The target is a jacalin-type lectin domain-containing protein from Aspergillus.

Target sequence: MSKESNTWEPIGNTIVNYAINKTSEPVIGFLLRNDDNCVTKVTAYVGRYEPTGVDILYGIELTYKDGKRSIRVGTRGESSKSLSLGHGEKISHMVIRATDRVDGLEVKTNRDQHSTVGGSGGEHHEQNTGNGLLLGFHGTYKYGQLWSMGGIFQRSSEDISEDDV

Starting minibinder sequence: MFKILPYSVTIEIKVKTKENVDKFMDAVEEFINKNTDAILFSQGRYWLSDDGSYYEVYEYIRFREKIPSEVLKDINDLIEELKKLE

Predicted complex (target, then binder):
Amino acid sequence: MSKESNTWEPIGNTIVNYAINKTSEPVIGFLLRNDDNCVTKVTAYVGRYEPTGVDILYGIELTYKDGKRSIRVGTRGESSKSLSLGHGEKISHMVIRATDRVDGLEVKTNRDQHSTVGGSGGEHHEQNTGNGLLLGFHGTYKYGQLWSMGGIFQRSSEDISEDDV
Amino acid sequence: MFKILPYSVTIEIKVKTKENVDKFMDAVEEFINKNTDAILFSQGRYWLSDDGSYYEVYEYIRFREKIPSEVLKDINDLIEELKKLE
């Protein structure tokens, strides 16, 4: 559990990726999760960050339960991009790009979906995707923009540590 | 429903359209941006009713300290704006 344990932790039957934040400013916390439900659509809201002129993520919306329930944080930005997940479709790869803001999100699935949204900046934060079933995100935001974000995934039995931690 | 406690506010209303869900969320985010330094945590949700005739829209905001009077004024202004969406 050495270096990999510094980027995520197990909590019960979930994997919680750390939402890395490089700022010392106070920020607003968020949790996007609907109990006992896997995400069926991820919508990222994108806009230009004027001080640098690059695109960043302004908001995230997660949809659950055949589209009837959604949870959103941040603002709607200038545009949006959505990724729908079919029944049994699993996320095989997720990268959140962020330094002091969340710049981008990349997702690949086991059904050959590949979606990249946001600008080209930010440090790469590879997510532990557990068994591939996305449950939610958590993180921080301020001024209507995402400052940090980490994925919450259902745990794989093969990833479970029996060291009681 | 609207509930102001010393350290939090909870708002839950019904609106008829997705457009009004978006207006609700936009108004809440404007309030949050105006009062950013006072807020510790925020969570917004919405869901379509079982028969599809309306949306329930929900916001919970937790403050870092007991709500100051100037923030309480902004909360009351937000409430009046959101009531127009019902």

All structures and outcomes described here are computed by a structural model, and remain plausible predictions that no measurement has verified.

## Mutant 1: Q43→E

Binder Q43, in the third strand, hydrogen-bonds to the backbone of target L31. With Q43→E, predicted binding stays about level, and the starting design remains the template, the design on which the next mutant is built. Glutamate only grazes L31, while binder R45 gains a hydrogen bond to the backbone of target R33. The glutamine's bond may be dispensable, or the new one may compensate.

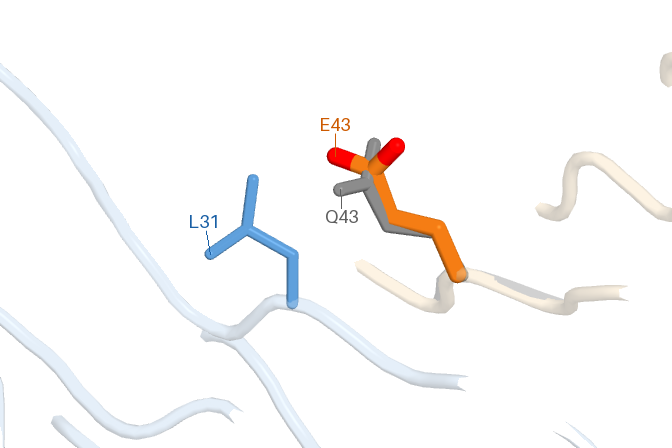
Q43→E beside target L31, with the old side chain in gray, the new one in orange and target residues in blue. The close-ups each come from a single predicted structure, whose polar contacts are dashed; the text follows the consensus of the predictions, so the two can differ.

## Mutant 2: Y46→G

Binder Y46, on the same strand, hydrogen-bonds to target E61, lies against E61 and S70, and pairs with S70 through its backbone. Introducing Y46→G is predicted to lower binding sharply, and the model cannot place the mutant reliably. Glycine removes the ring and its hydroxyl, and its flexibility probably loosens the strand as well.

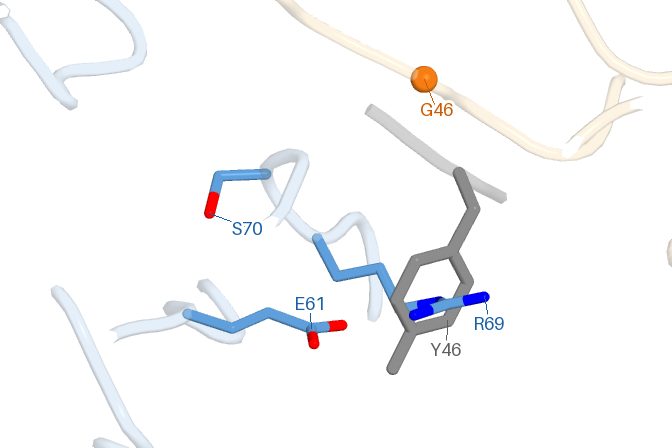
Y46→G, shown with target E61, R69 and S70.

## Mutant 3: D26→E

In the binder's first helix, D26 forms a salt bridge with target R76. D26→E is predicted to be unfavorable for binding. The bridge survives, but the backbone hydrogen bond between binder G44 and target R72 disappears. Since the charge is conserved, the longer side chain may be shifting the fit nearby.

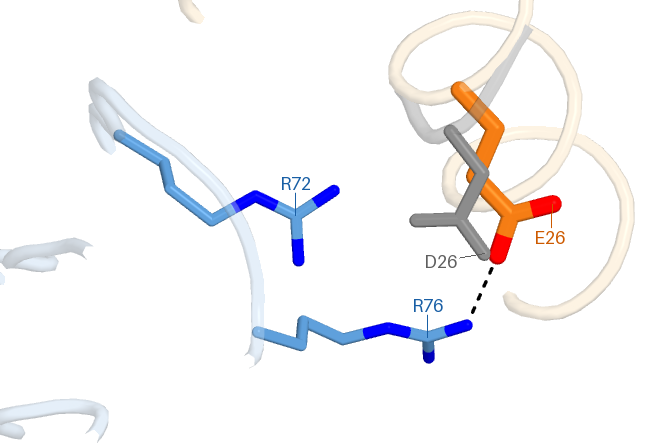
D26→E, shown with target R72 and R76.

## Mutant 4: G44→L

Binder G44, in the third strand, makes a backbone hydrogen bond with target R72. Modelled binding by the G44→L mutant trails that of the template. Leucine keeps this bond, but binder D22 loses its salt bridge to target R72, and binder E29 leaves target G74. A bulky side chain here plausibly displaces the helix from the target.

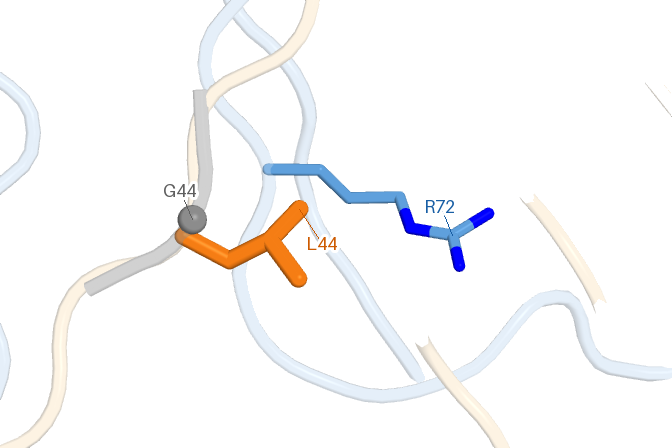
G44→L, shown with target R72.

## Mutant 5: R45→N

The next binder residue, R45, rests against target I71. With R45→N, computed binding holds steady, and the template is retained. Asparagine also reaches I71, which suggests that neither the length nor the charge of arginine is essential.

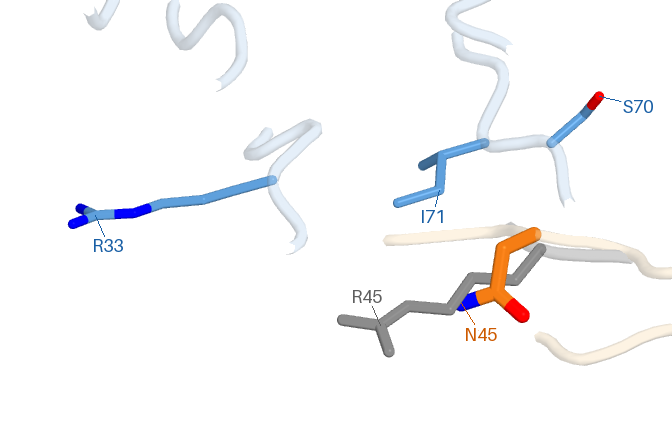
R45→N, shown with target R33, S70 and I71.

## Mutant 6: M25→G/F41→Q

Binder M25, in the helix, contacts target R72, while binder F41, in the third strand, covers target G29, F30 and L31. Introducing M25→G/F41→Q is expected to weaken binding greatly, and no dependable arrangement of the complex emerges. Both substitutions remove hydrophobic surface, and glycine also tends to destabilize helices, but their contributions cannot be separated.

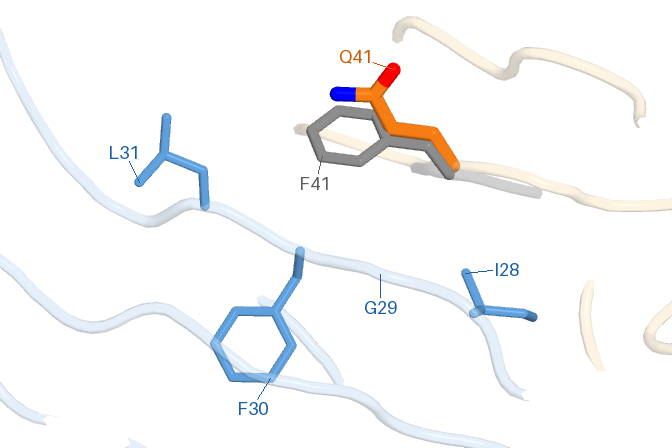
F41→Q, laid onto the template's pose, with target I28, G29, F30 and L31.

## Mutant 7: I32→F/Y46→Q

Binder I32 sits in the helix against target Y141, and binder Y46 engages target E61 and S70. I32→F/Y46→Q is unfavorable for predicted binding, and the binder shifts on the target. Phenylalanine touches target I28 as well as Y141. Glutamine meets target R69 and bonds to the S70 backbone, but does not engage E61. Binder D22 also loses its bridge to target R72 and its packing against R76, and binder E29 leaves target G74. A cost from losing the tyrosine would agree with mutant 2, although the larger residue at position 32 could also be responsible.

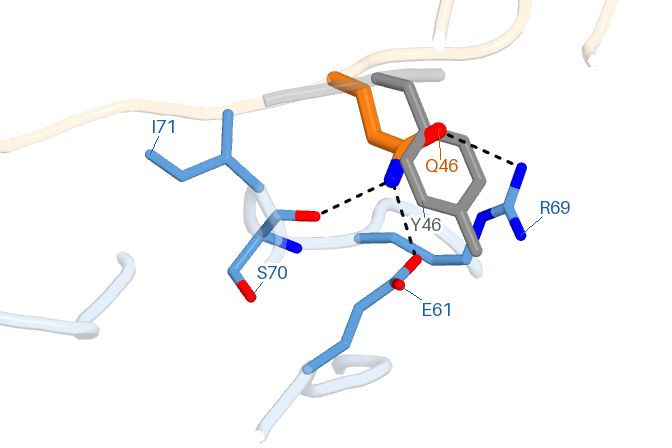
Y46→Q, shown with target E61, R69, S70 and I71.

## Mutant 8: M25→N

Here binder M25, which lies against target R72, is replaced alone. Predicted binding by the M25→N mutant falls short of the template's. Asparagine still touches R72, but the salt bridge from binder D22 to that arginine is lost. New contacts, from binder T36 to target I28 and from the backbone of binder D50 to target K68, do not make up the difference. A long nonpolar side chain probably supports the arginine better than a short polar one.

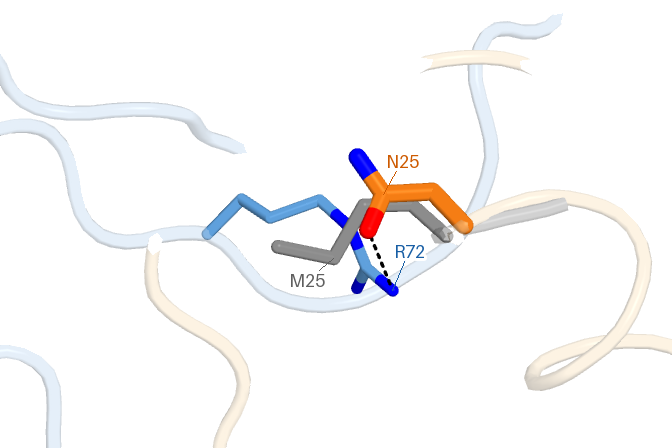
M25→N, shown with target R72.

## Mutant 9: T36→W

Near the end of the helix, binder T36 nestles against target K142 and Y143. With T36→W, predicted binding drops steeply, and the model finds no convincing placement for the binder. The likeliest explanation is that the indole ring is too large for the space threonine occupies.

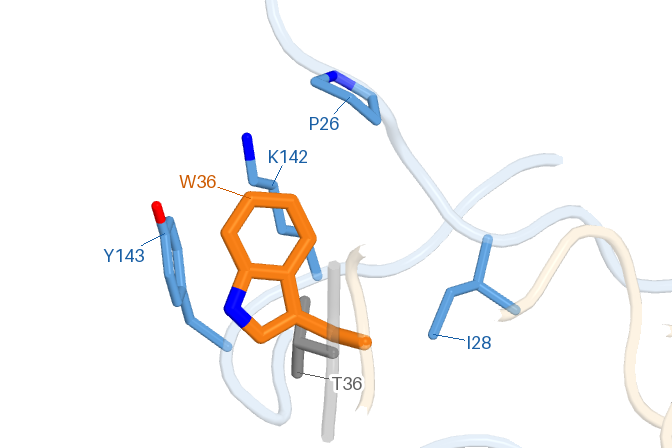
T36→W, shown with target P26, I28, K142 and Y143.

## Mutant 10: E12→L/E29→M

Binder E12, in the second strand, has no consistent contact with the target, whereas binder E29, in the helix, lies against target G74 and T75. Introducing E12→L/E29→M is predicted to raise binding, and this mutant becomes the template. L12 likewise makes no lasting contact. M29 keeps the glutamate's partners and also reaches target Y141 and G144. An uncharged, flexible side chain plausibly suits this surface of backbone and aromatic ring, but neither substitution is tested alone, and L12 could act through the binder's fold.

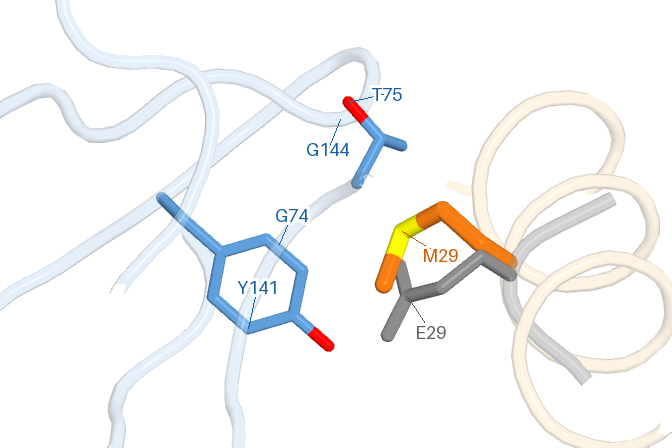
E29→M, shown with target G74, T75, Y141 and G144.

## Mutant 11: Q43→V/R45→Q

In the new template, binder Q43 bonds to the backbone of target L31, and binder R45 bonds to the backbone of target R33 while resting on I71. Q43→V/R45→Q is predicted to be strongly unfavorable for binding. Valine only brushes target L31 and I71, and glutamine skims target N34, R69, S70 and I71. Binder T36 gains contact with target I28, and binder K18 moves away from the like-charged target R72, yet neither change rescues the mutant. Each position has tolerated a different substitution alone, so the cost may come from these particular residues or from losing both side chains' hydrogen bonds together.

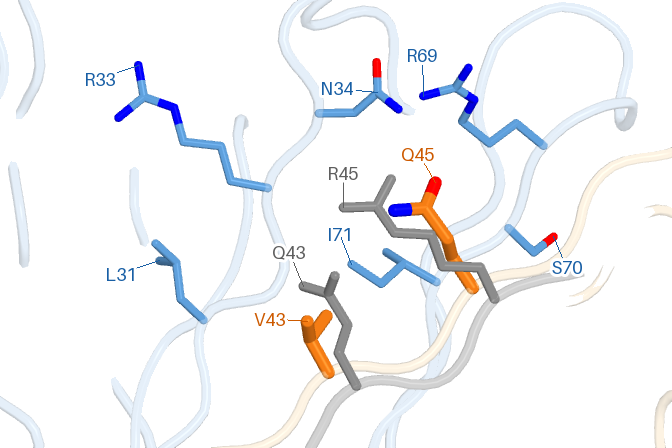
Q43→V/R45→Q, shown with target L31, R33, N34, R69, S70 and I71.

## Mutant 12: D22→W

From the helix, binder D22 forms salt bridges with target R72 and R76 and packs against the latter. Computed binding by the D22→W mutant lags far behind that of the template, and its position on the target is uncertain. Tryptophan removes the negative charge facing these arginines and adds considerable bulk, either of which could disrupt the site.

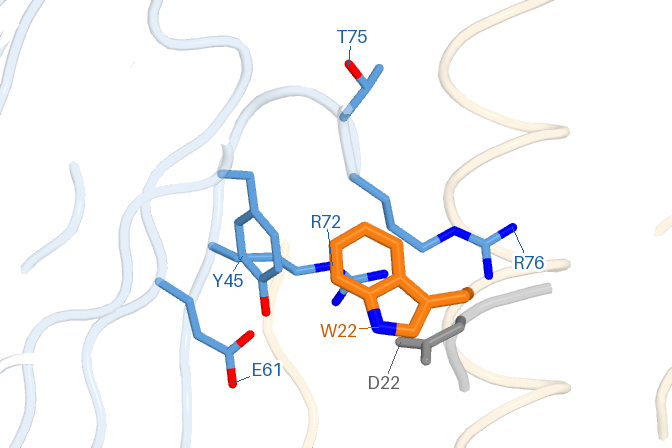
D22→W, shown with target Y45, E61, R72, T75 and R76.

## Mutant 13: T36→F/Q43→E

Binder T36 contacts target K142 and Y143, and binder Q43 bonds to the backbone of target L31. With T36→F/Q43→E, predicted binding declines substantially. Phenylalanine retains the threonine's partners and spreads onto target P26, V27 and I28, while glutamate makes only marginal contact with L31. Because Q43→E was neutral in the starting design, the ring is the likelier cause. As with tryptophan, it may crowd the site, however much of the target it touches.

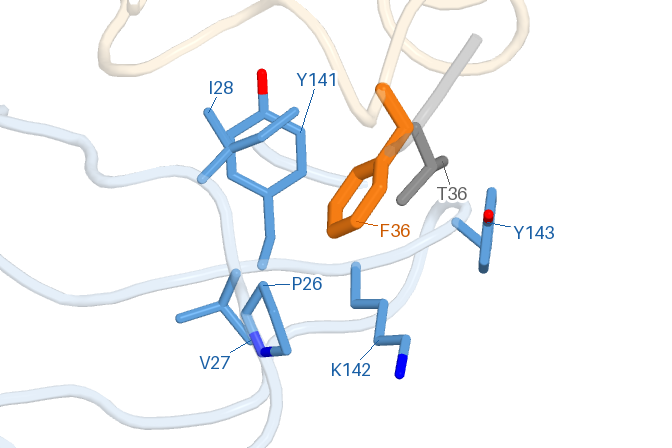
T36→F, shown with target P26, V27, I28, Y141, K142 and Y143.

## Mutant 14: Q43→E/W47→P

This mutant changes binder Q43, bonded to target L31, together with binder W47, which lies against target R69 in the starting design. Introducing Q43→E/W47→P is expected to reduce binding severely, and the model settles on no reliable complex. Given the earlier tolerance of Q43→E, suspicion falls on proline, which removes the indole, lacks a backbone NH and tends to distort strands.

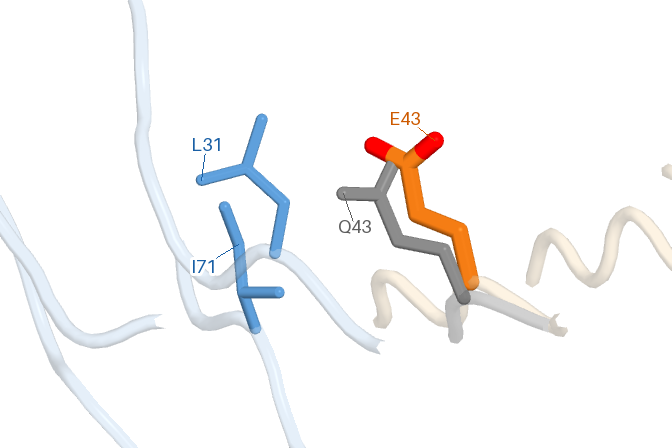
Q43→E, laid onto the template's pose, with target L31 and I71.

## Mutant 15: S42→M

Binder S42, in the third strand, pairs with the backbone of target G29 and hydrogen-bonds to target Y141. S42→M is predicted to be highly favorable for binding, and it is carried into the template. Methionine preserves the backbone pairing and fits against target I28, V73 and Y141. Binder N33 now hydrogen-bonds to Y141 and gives up its packing on target Y143, while binder T36 gains target I28 and binder M29 releases target G144. The gain probably comes from filling a hydrophobic recess that serine is too small to occupy, with N33 supplying the tyrosine's polar partner.

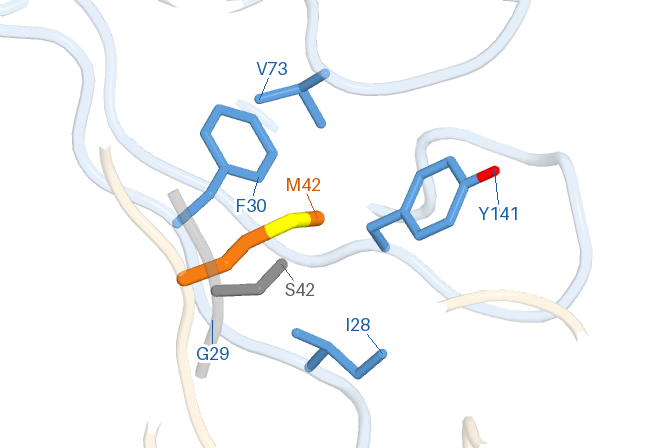
S42→M, shown with target I28, G29, F30, V73 and Y141.

## Mutant 16: E59→H

Binder E59, in the fourth strand, is only just in contact with target I71. Predicted binding by the E59→H mutant surpasses that of the template, which it replaces. Histidine packs against I71, and the backbone of binder M25 gains a hydrogen bond to target R72. A largely uncharged ring is probably a better neighbor for isoleucine than a carboxylate is.

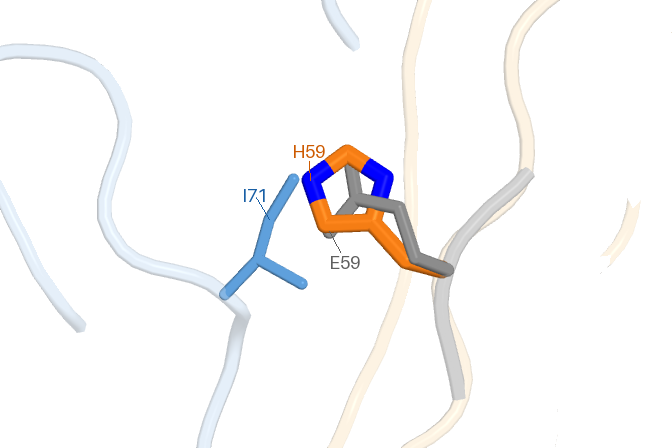
E59→H, shown with target I71.

## Mutant 17: G44→I

In the current template, binder G44 pairs with the backbone of target I71. With G44→I, predicted binding falls markedly, and no trustworthy placement is found, so the template stands. Together with the leucine mutant, this suggests that the position has little room for a bulky side chain.

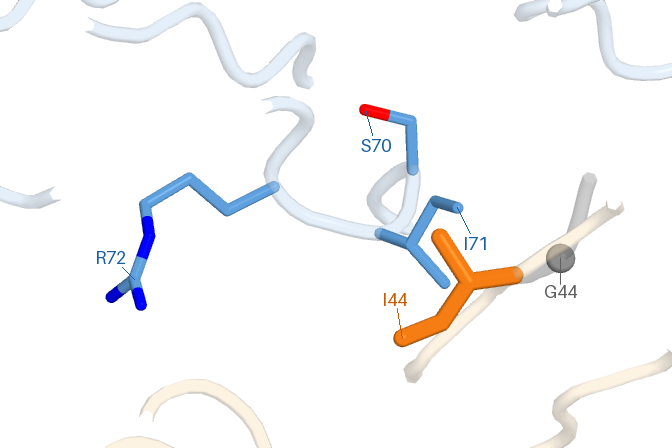
G44→I, laid onto the template's pose, with target S70, I71 and R72.

## The final design and what the target favors

The best design overall is mutant 16, which carries E12→L/E29→M/S42→M/E59→H. Its interface is modelled with confidence, and its predicted binding is far better than that of the starting design.

Final sequence: MFKILPYSVTILIKVKTKENVDKFMDAVMEFINKNTDAILFMQGRYWLSDDGSYYEVYHYIRFREKIPSEVLKDINDLIEELKKLE

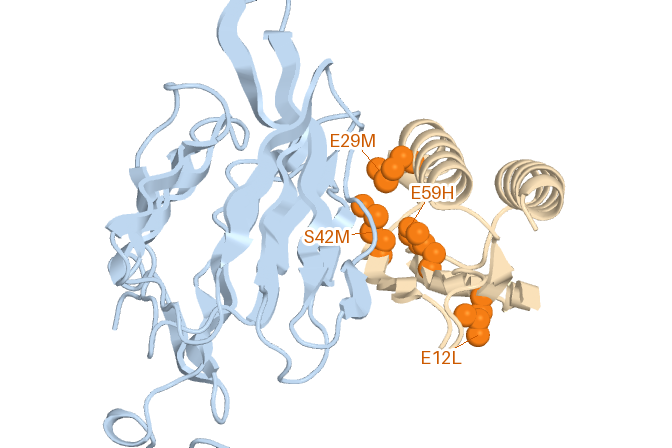
The whole final complex, with the target in pale blue, the binder in pale orange and the side chains that differ from the start as orange spheres.

The predictions favor a binder that pairs a strand with the target's backbone and lays a helix alongside. In the final model, binder L40 and M42 pair with target G29, M42 also with L31, G44 with I71, and Y46 with R69. Along this strand, the favored side chains are methionine at position 42, against target I28 and Y141, glycine at 44, and tyrosine at 46, bonded to target E61 and R69. Binder F41 and W47 appear worth keeping, although each was changed only in combination. Positions 43 and 45 each tolerate a polar alternative singly, and histidine is preferred to glutamate at 59, beside target I71.

On the helix, the predictions favor aspartates at binder positions 22 and 26, facing target R72 and R76, and methionine at 25, against R72. Binder M29, adopted together with L12, joins I32 and N33 around target Y141, and position 36 appears to need a small residue such as threonine. The models argue against aromatic rings at binder position 36, tryptophan at 22, bulky residues at 44, glycine at 46 and probably proline within the pairing strand. Added bulk is favored where it appears to fill a nonpolar space while preserving the backbone pairing and the salt bridges.